Designing a minibinder against a phosphomevalonate dehydratase small subunit-like protein

A serine at the start of a helix, just after two more serines in a loop, was the landmark of this site. It belonged to a phosphomevalonate dehydratase small subunit-like domain-containing protein from Planctomycetota, and the starting binder was a 92-residue, three-helix design. All structures and binding changes here were predicted by computer, not measured.

Target sequence: MVKGRASGRALVCRAPFSFLGDVDMDTGEIIASGHERRGESIAGRVMIYPETKGSSSGCVVLMVLAKKGRQPAAIVLSKPADPNIVEGAIIAGVTLLCEPDEDLVASVPHGAVVEADAFEGLVRWLEPD

Starting binder: SNEDEKMAKKIKKLIIEFHEAAVELLKKKKEGADTEEVRKAKKAFKKAVKKVLKALDDSDLSSKEIQKILREVDKLHAKSIQLFAEYALENQ

The predicted pose of the binder on its target:
Amino acid sequence: MVKGRASGRALVCRAPFSFLGDVDMDTGEIIASGHERRGESIAGRVMIYPETKGSSSGCVVLMVLAKKGRQPAAIVLSKPADPNIVEGAIIAGVTLLCEPDEDLVASVPHGAVVEADAFEGLVRWLEPD
Amino acid sequence: SNEDEKMAKKIKKLIIEFHEAAVELLKKKKEGADTEEVRKAKKAFKKAVKKVLKALDDSDLSSKEIQKILREVDKLHAKSIQLFAEYALENQ
Repeated sequence: MVKGRASGRALVCRAPFSFLGDVDMDTGEIIASGHERRGESIAGRVMIYPETKGSSSGCVVLMVLAKKGRQPAAIVLSKPADPNIVEGAIIAGVTLLCEPDEDLVASVPHGAVVEADAFEGLVRWLEPD
Repeated sequence: SNEDEKMAKKIKKLIIEFHEAAVELLKKKKEGADTEEVRKAKKAFKKAVKKVLKALDDSDLSSKEIQKILREVDKLHAKSIQLFAEYALENQ
């Protein structure tokens, strides 16, 4: 868990995510062929997905995105965080929480405005009126 | 070109050193090393991060070329990656 609070539009992915394989490291756009969110950017989003796919150097992609201001606002994992995403989130200053009590991949609507709170281990809907 | 090959080798070396510094920092934390040993390892890790970012900024390499380097590093460090994952999962 990387402490912080951050909000943005939820980017919900049902499959494991690979920063090395799935995104353009210049823009944050999801470019992998067949990805359910292909064409959307991770920049400024609260990413909600099961786990990061295992590449230790995916954290470098996150570092580069952060230097360009294209990092996600937060990362929310259903499963325990692997060390590579923890390392990348720390370096990039990205709020990271994992193992929320509720299955957020199933329950959070894609595109909903949410806040990830890694101090409380929660994701809150920020409902517009 | 020869300049591109030199830059790629430099970046590869720096990324390897970055991963090694990350592993060392996690080992110190898991071992319960004293505050000074952890602080020193953290400082070395932050320095390695800066070197990687500067080398990437200085390079004319494309995103594709950089991603190829990253995949090559991951292949060379598969054992270190597994050790790092084990330590981080135990220390979350």

That serine was target S57, following S55 and S56. To one side lay target L20 and M25; to the other lay V60, M63 and V64, then E87 and I91. Every mutation was in the binder, and each mutant was compared with the current lead, initially the starting design.

1. We began with H19->Y/L70->H/A85->L. H19 hydrogen-bonded to target S57, L70 nestled among target L20, S57 and V60, and A85 touched target P83. The mutant ranked far lower, with no reliable placement on the target. A polar ring may have suited the greasy surroundings of L70 poorly, though the other mutations could share the blame.

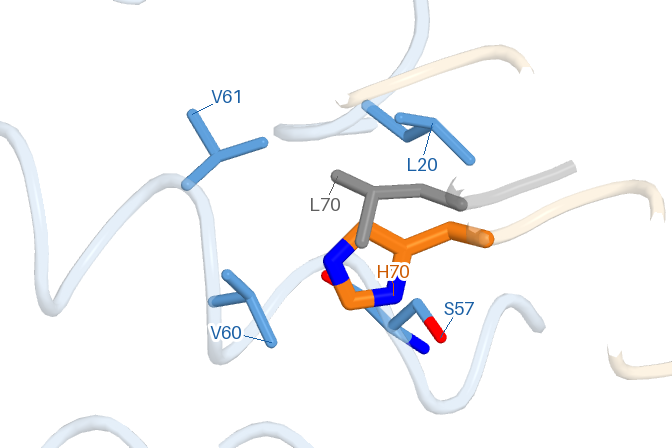
L70->H beside target L20, S57, V60 and V61, with the old side chain gray, the new one orange and target residues blue. Dashes in these pictures mark polar contacts in a single prediction; only those that persist from model to model count as bonds in the text.

2. In H19->S/F45->R/Q67->V/D74->S, the old H19 and D74 hydrogen-bonded to the target's serine cluster, F45 covered target I91, and Q67 bonded to the backbone of target L20. A much weaker binder was expected. No dependable complex emerged, plausibly because so many polar contacts were altered together.

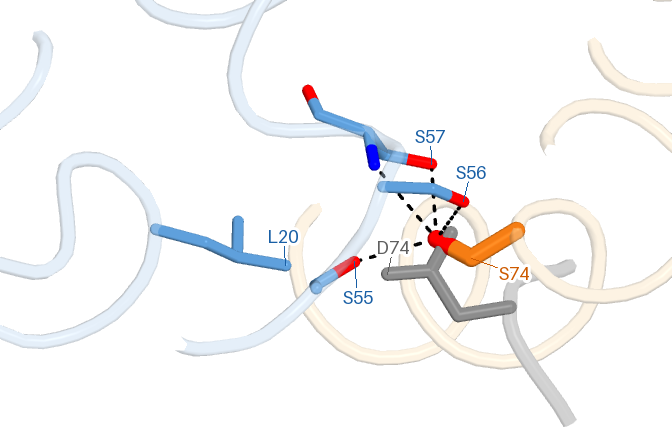
D74->S with target L20, S55, S56 and S57.

3. R71->K/I81->P replaced residues resting on target L20 and S56, respectively. The pair was predicted to be harmless, but the current lead stayed. K71 still lay against target L20, while P81 made no consistent contact, suggesting that I81 had contributed little.

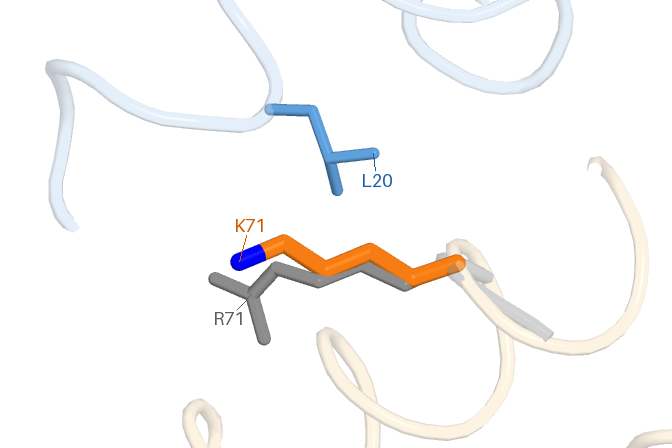
R71->K next to target L20.

4. Next came F18->Y/I66->A/L89->Q. F18 spanned target C59, M63, E87 and I91, I66 touched target M25, and L89 had no regular partner. This mutant ranked level with the current lead and was not kept. The binder shifted: Y18 hydrogen-bonded to the backbone of target S56 and binder K42 reached target E87, while packing on target I91 disappeared. Gains and losses apparently balanced.

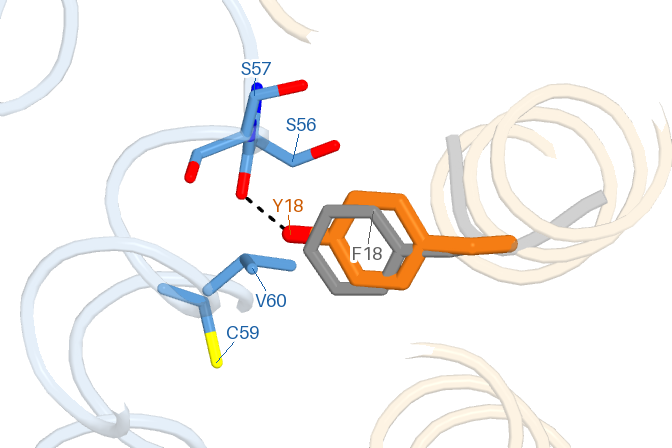
F18->Y with target S56, S57, C59 and V60.

5. V73->R/F84->M/A85->L changed a valine grazing target S57 and residues lying on target E87 and P83. The combination was computed to be highly unfavorable. Without a trustworthy complex the cause was unclear, though a long, charged arginine may have crowded the serine cluster.

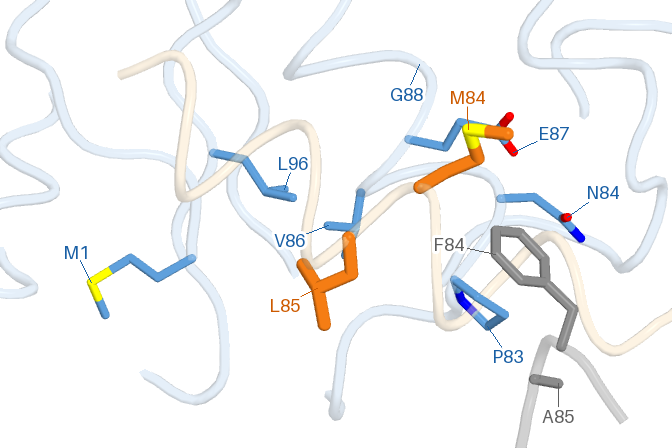
F84->M and A85->L near target P83, N84, V86, E87 and G88.

6. L53->E/L70->F altered two leucines, the first lying on target M63 and the second between target L20 and V60. The mutant was predicted to bind far more weakly, and its position was uncertain. Burying a charge against methionine and forcing a rigid ring into the leucine's space were both plausible costs.

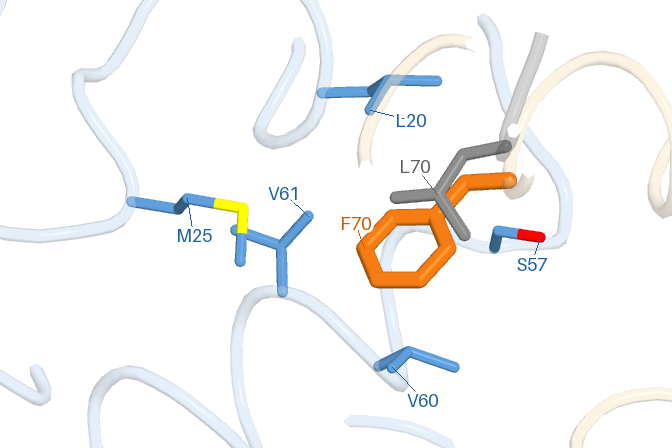
L70->F among target L20, M25, S57, V60 and V61.

7. With F18->I/H19->Y/V52->M/L70->H, the affected contacts were F18 around target C59 and M63, H19 at target S57, V52 skimming target V60 and M63, and L70 at target L20. It ranked far lower and found no convincing fit. Y19 and H70 had also appeared together in mutant 1, so their effects could not be separated.

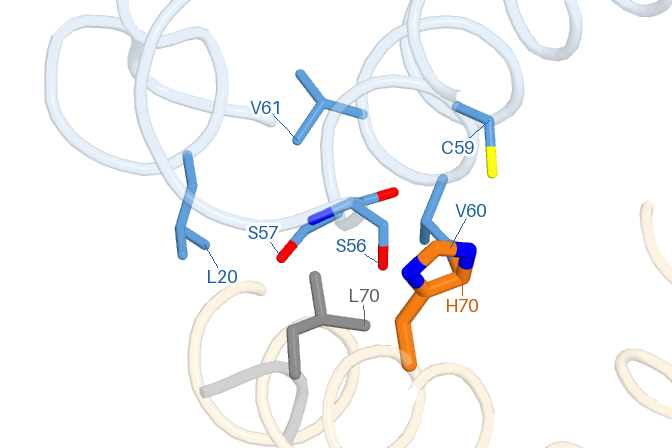
L70->H with target L20, S56, S57, C59, V60 and V61.

8. Before F45->K/A85->F, the phenylalanine sat on target I91 and the alanine on target P83. Predicted binding was essentially unchanged, and the current lead remained. K45 formed a salt bridge with target E87 and F85 still touched P83, but binder Q67 lost its hold on target L20. Position 45 seemed able to trade nonpolar packing for charge pairing.

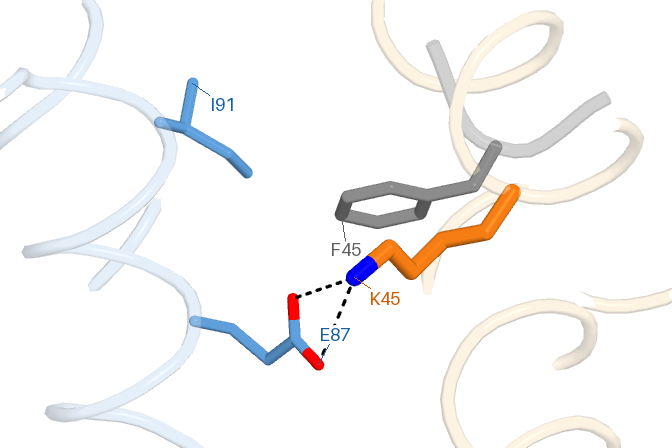
F45->K beside target E87 and I91.

9. L56->F/I66->V/D74->A involved a leucine brushing target V60 and V64, an isoleucine on target M25, and the aspartate bonded to the target's serines. These mutations were predicted to be very harmful. No credible complex formed. Alanine's side chain cannot accept hydrogen bonds, and mutant 2 had also lost D74, which cast suspicion on that position.

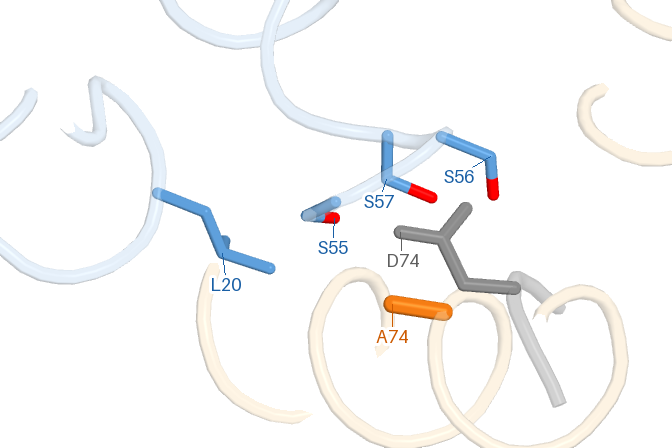
D74->A with target L20, S55, S56 and S57.

10. In F18->L/A22->I/F84->Y, all the original residues reached target E87, A22 only faintly, and F18 also covered target C59, M63 and I91. The ranking hardly moved, so the mutant was set aside. L18 merely skimmed target V60 and M63, and Y84 moved to target P83. The broad footprint of F18 was apparently dispensable in this combination.

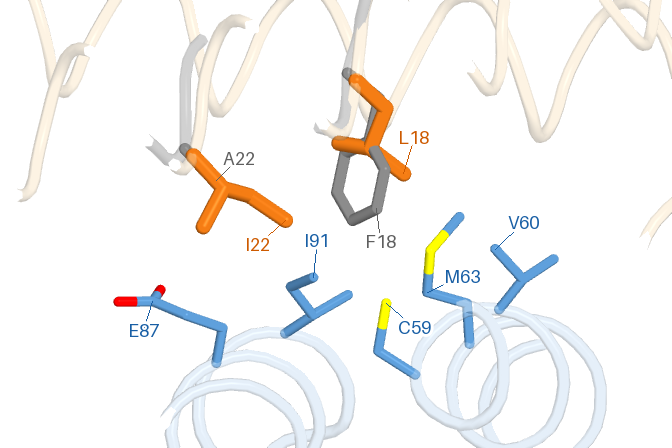
F18->L and A22->I with target C59, V60, M63, E87 and I91.

11. F18->L/L70->M revisited the ring on target M63 and the leucine against target L20, S57 and V60. A weaker binder was expected. M70 extended to target M25 and V61, L18 retained only target I91, and binder D57 stopped packing on target K67. Since L18 had been tolerated in mutant 10, methionine was the likelier cause, despite its wider reach.

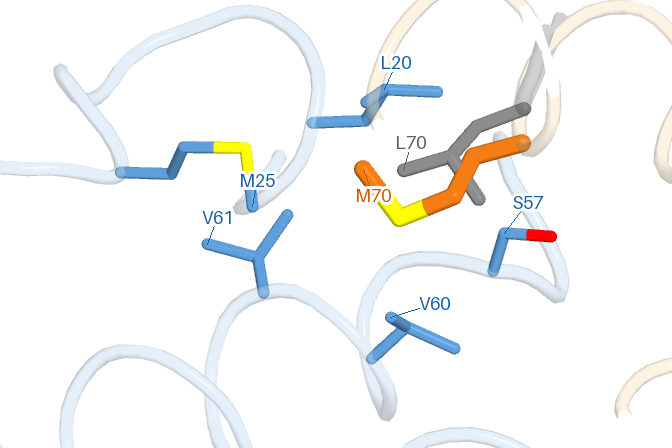
M70, from L70->M, among target L20, M25, S57, V60 and V61.

12. For A22->K/L70->Y/V73->L, the starting contacts were light ones from A22 to target E87 and V73 to target S57, plus L70's packing by target L20. The result was computed to be strongly unfavorable, with no settled binding position. Enlarging both 70 and 73 may have overfilled the space beside target S57.

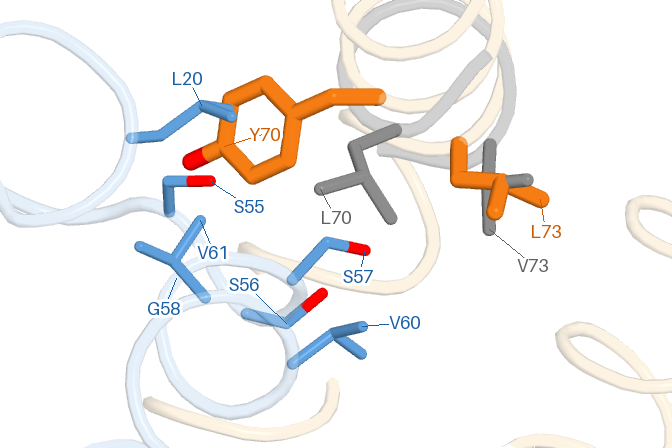
L70->Y and V73->L near target L20, S55, S56, S57 and V60.

13. V49->M/L70->F/A88->V changed a valine on target I91, the leucine beside target V60, and an alanine with no lasting contact. Much weaker binding was predicted, and the placement was unreliable. F70 had done as poorly with different companions in mutant 6, pointing to the ring as a poor fit.

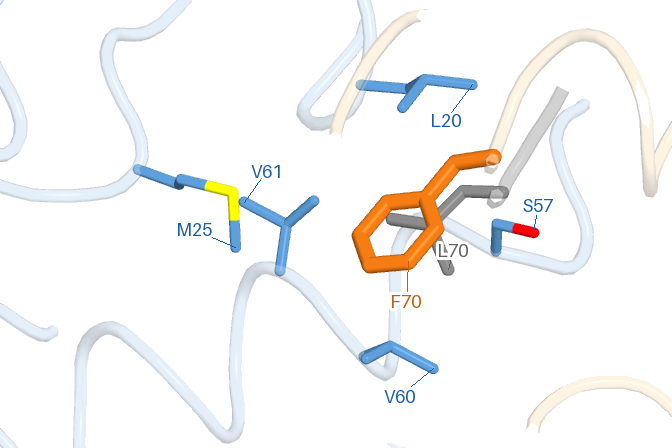
L70->F with target L20, M25, S57, V60 and V61.

14. In L70->R/F84->Y/L89->K, L70 had lain on target L20 and V60, F84 on target E87, and L89 on nothing consistently. This mutant ranked far below the current lead and could not be placed with confidence. Y84 had been tolerated in mutant 10, so a charge among the nonpolar neighbors of position 70 was the main suspect.

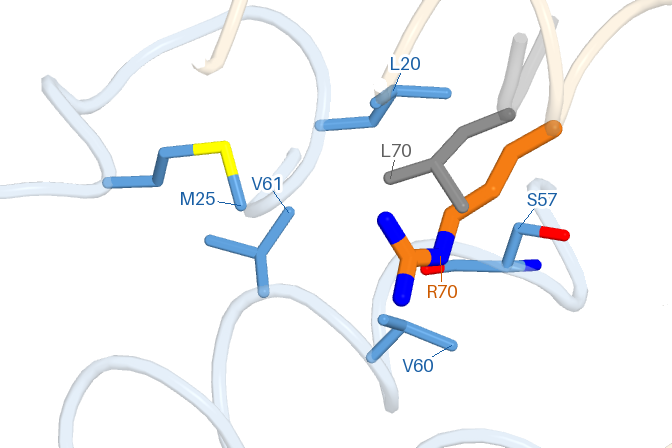
L70->R facing target L20, M25, S57, V60 and V61.

15. F45->W/Q67->T/R71->K replaced the ring on target I91, the glutamine bonded to the backbone of target L20, and the arginine lying on L20. The mutant was predicted to bind more tightly and became the current lead. W45 kept target I91 while packing against and hydrogen-bonding to target E87; T67 only grazed target L20 and M25, and K71 stayed on L20. Tryptophan's broad ring and NH donor suited this mixed surface and probably helped, although it was not tested alone.

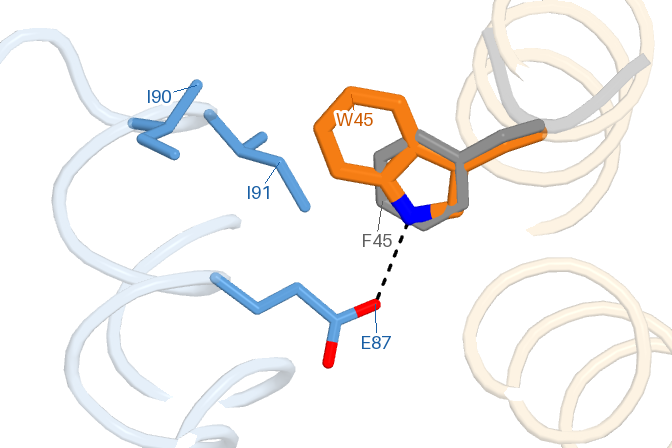
F45->W beside target E87, I90 and I91.

16. On that background came V49->I/L56->V/T67->K/I81->V. V49 touched target I91, L56 brushed target V60 and V64, T67 brushed target L20 and M25, and I81 now lacked a consistent partner. The set was predicted to be harmful and was dropped. K67 hydrogen-bonded to the backbone of target L20 and V23, and I49 moved to target M63, but the binder shifted and its F18 left target M63, E87 and I91. The new bonds apparently did not offset the rearrangement.

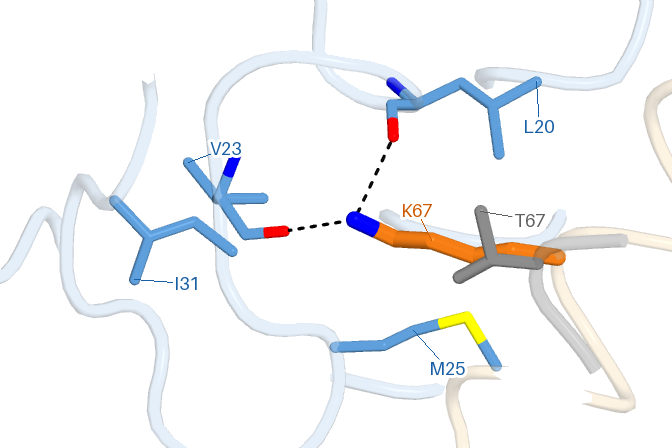
T67->K with target L20, V23, M25 and I31.

17. A22->S/V49->A/D57->E/D74->E concerned A22 near target E87, V49 on target I91, D57 in a salt bridge with target K67, and D74 at the target's serines. It ranked lower than the current lead. S22 gained a hydrogen bond to target E87, and A49 and E57 kept their partners, but E74 lost target S57. Glutamate was probably too long to reproduce the aspartate's geometry.

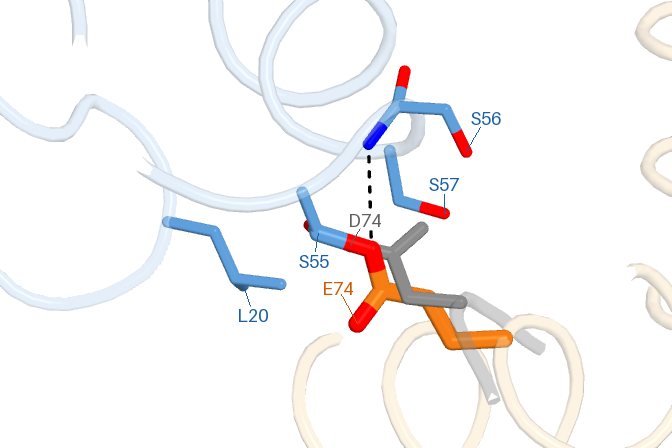
D74->E with target L20, S55, S56 and S57.

18. L56->V/A85->I changed a leucine lightly touching target V60 and V64 and an alanine that no longer made regular contact. The pair was computed to be favorable, giving a new current lead. I85 reached target P83, V56 withdrew from the target, and binder L53 gained target V64. Either added nonpolar contact might have helped, though V56 had also been part of the lower-ranked mutant 16.

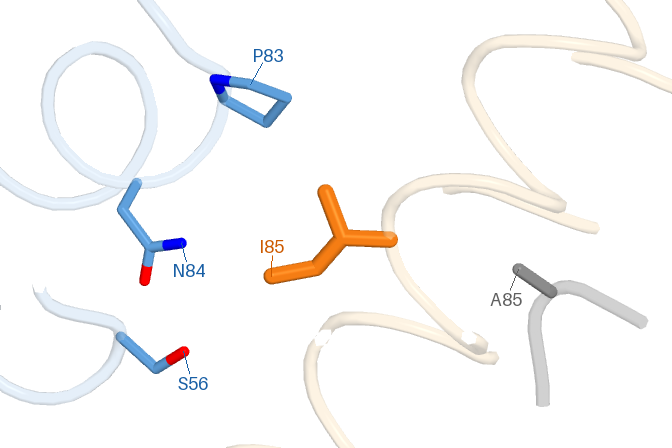
A85->I near target S56, P83 and N84.

19. In I15->Q/D57->M/S80->L/I85->N, I15 had grazed target S57 and V60, D57 paired with target K67, S80 had no stable contact, and I85 rested on target P83. This mutant was expected to be a stronger binder and was carried forward. Q15 hydrogen-bonded to target S57, and M57 lay along target V64, K67 and K68, whose lysine stems offered nonpolar surface. Neither L80 nor N85 held a contact. The binder shifted, its K42 forming a salt bridge with target E87 as F18 left target V60, E87 and I91, so no single mutation could take the credit.

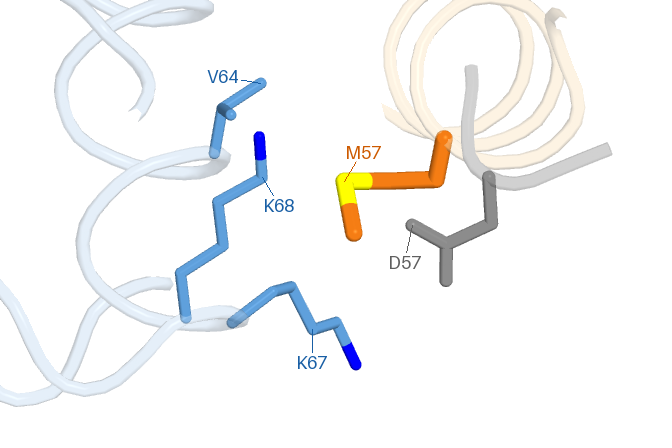
D57->M with target V64, K67 and K68.

Mutant 19 was the best overall, ranking far higher than the start, with a confidently predicted interface. It carried I15->Q/F45->W/L56->V/D57->M/Q67->T/R71->K/S80->L/A85->N.

Final binder: SNEDEKMAKKIKKLQIEFHEAAVELLKKKKEGADTEEVRKAKKAWKKAVKKVLKAVMDSDLSSKEITKILKEVDKLHAKLIQLFNEYALENQ

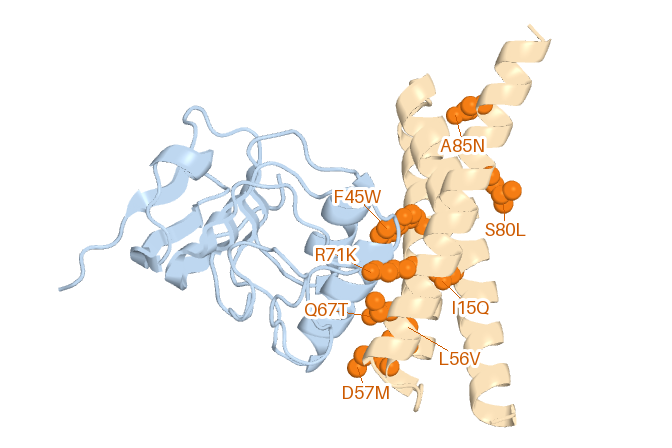
The final complex, with the target pale blue, the binder pale orange and side chains that differ from the start as orange spheres.

What did this target want? The predictions favored a short carboxylate, binder D74, hydrogen-bonded to target S55, S56 and S57, with binder Q15 and H19 adding polar contacts nearby. They favored leucine at binder position 70, against target L20. Along the target helix they favored nonpolar side chains, with binder V49, V52, L53 and M57 covering target V60, M63, V64 and the lysines beyond. Near target E87 they favored a large ring with a donor and a positive charge: binder W45, finally hydrogen-bonded to target N84, and K42. Binder positions 18, 67 and 85 appeared more forgiving.

The predictions argued against rings, a charge or even methionine at binder position 70, and against shortening or lengthening D74. Every mutant with such a change ranked lower, although each carried other mutations too.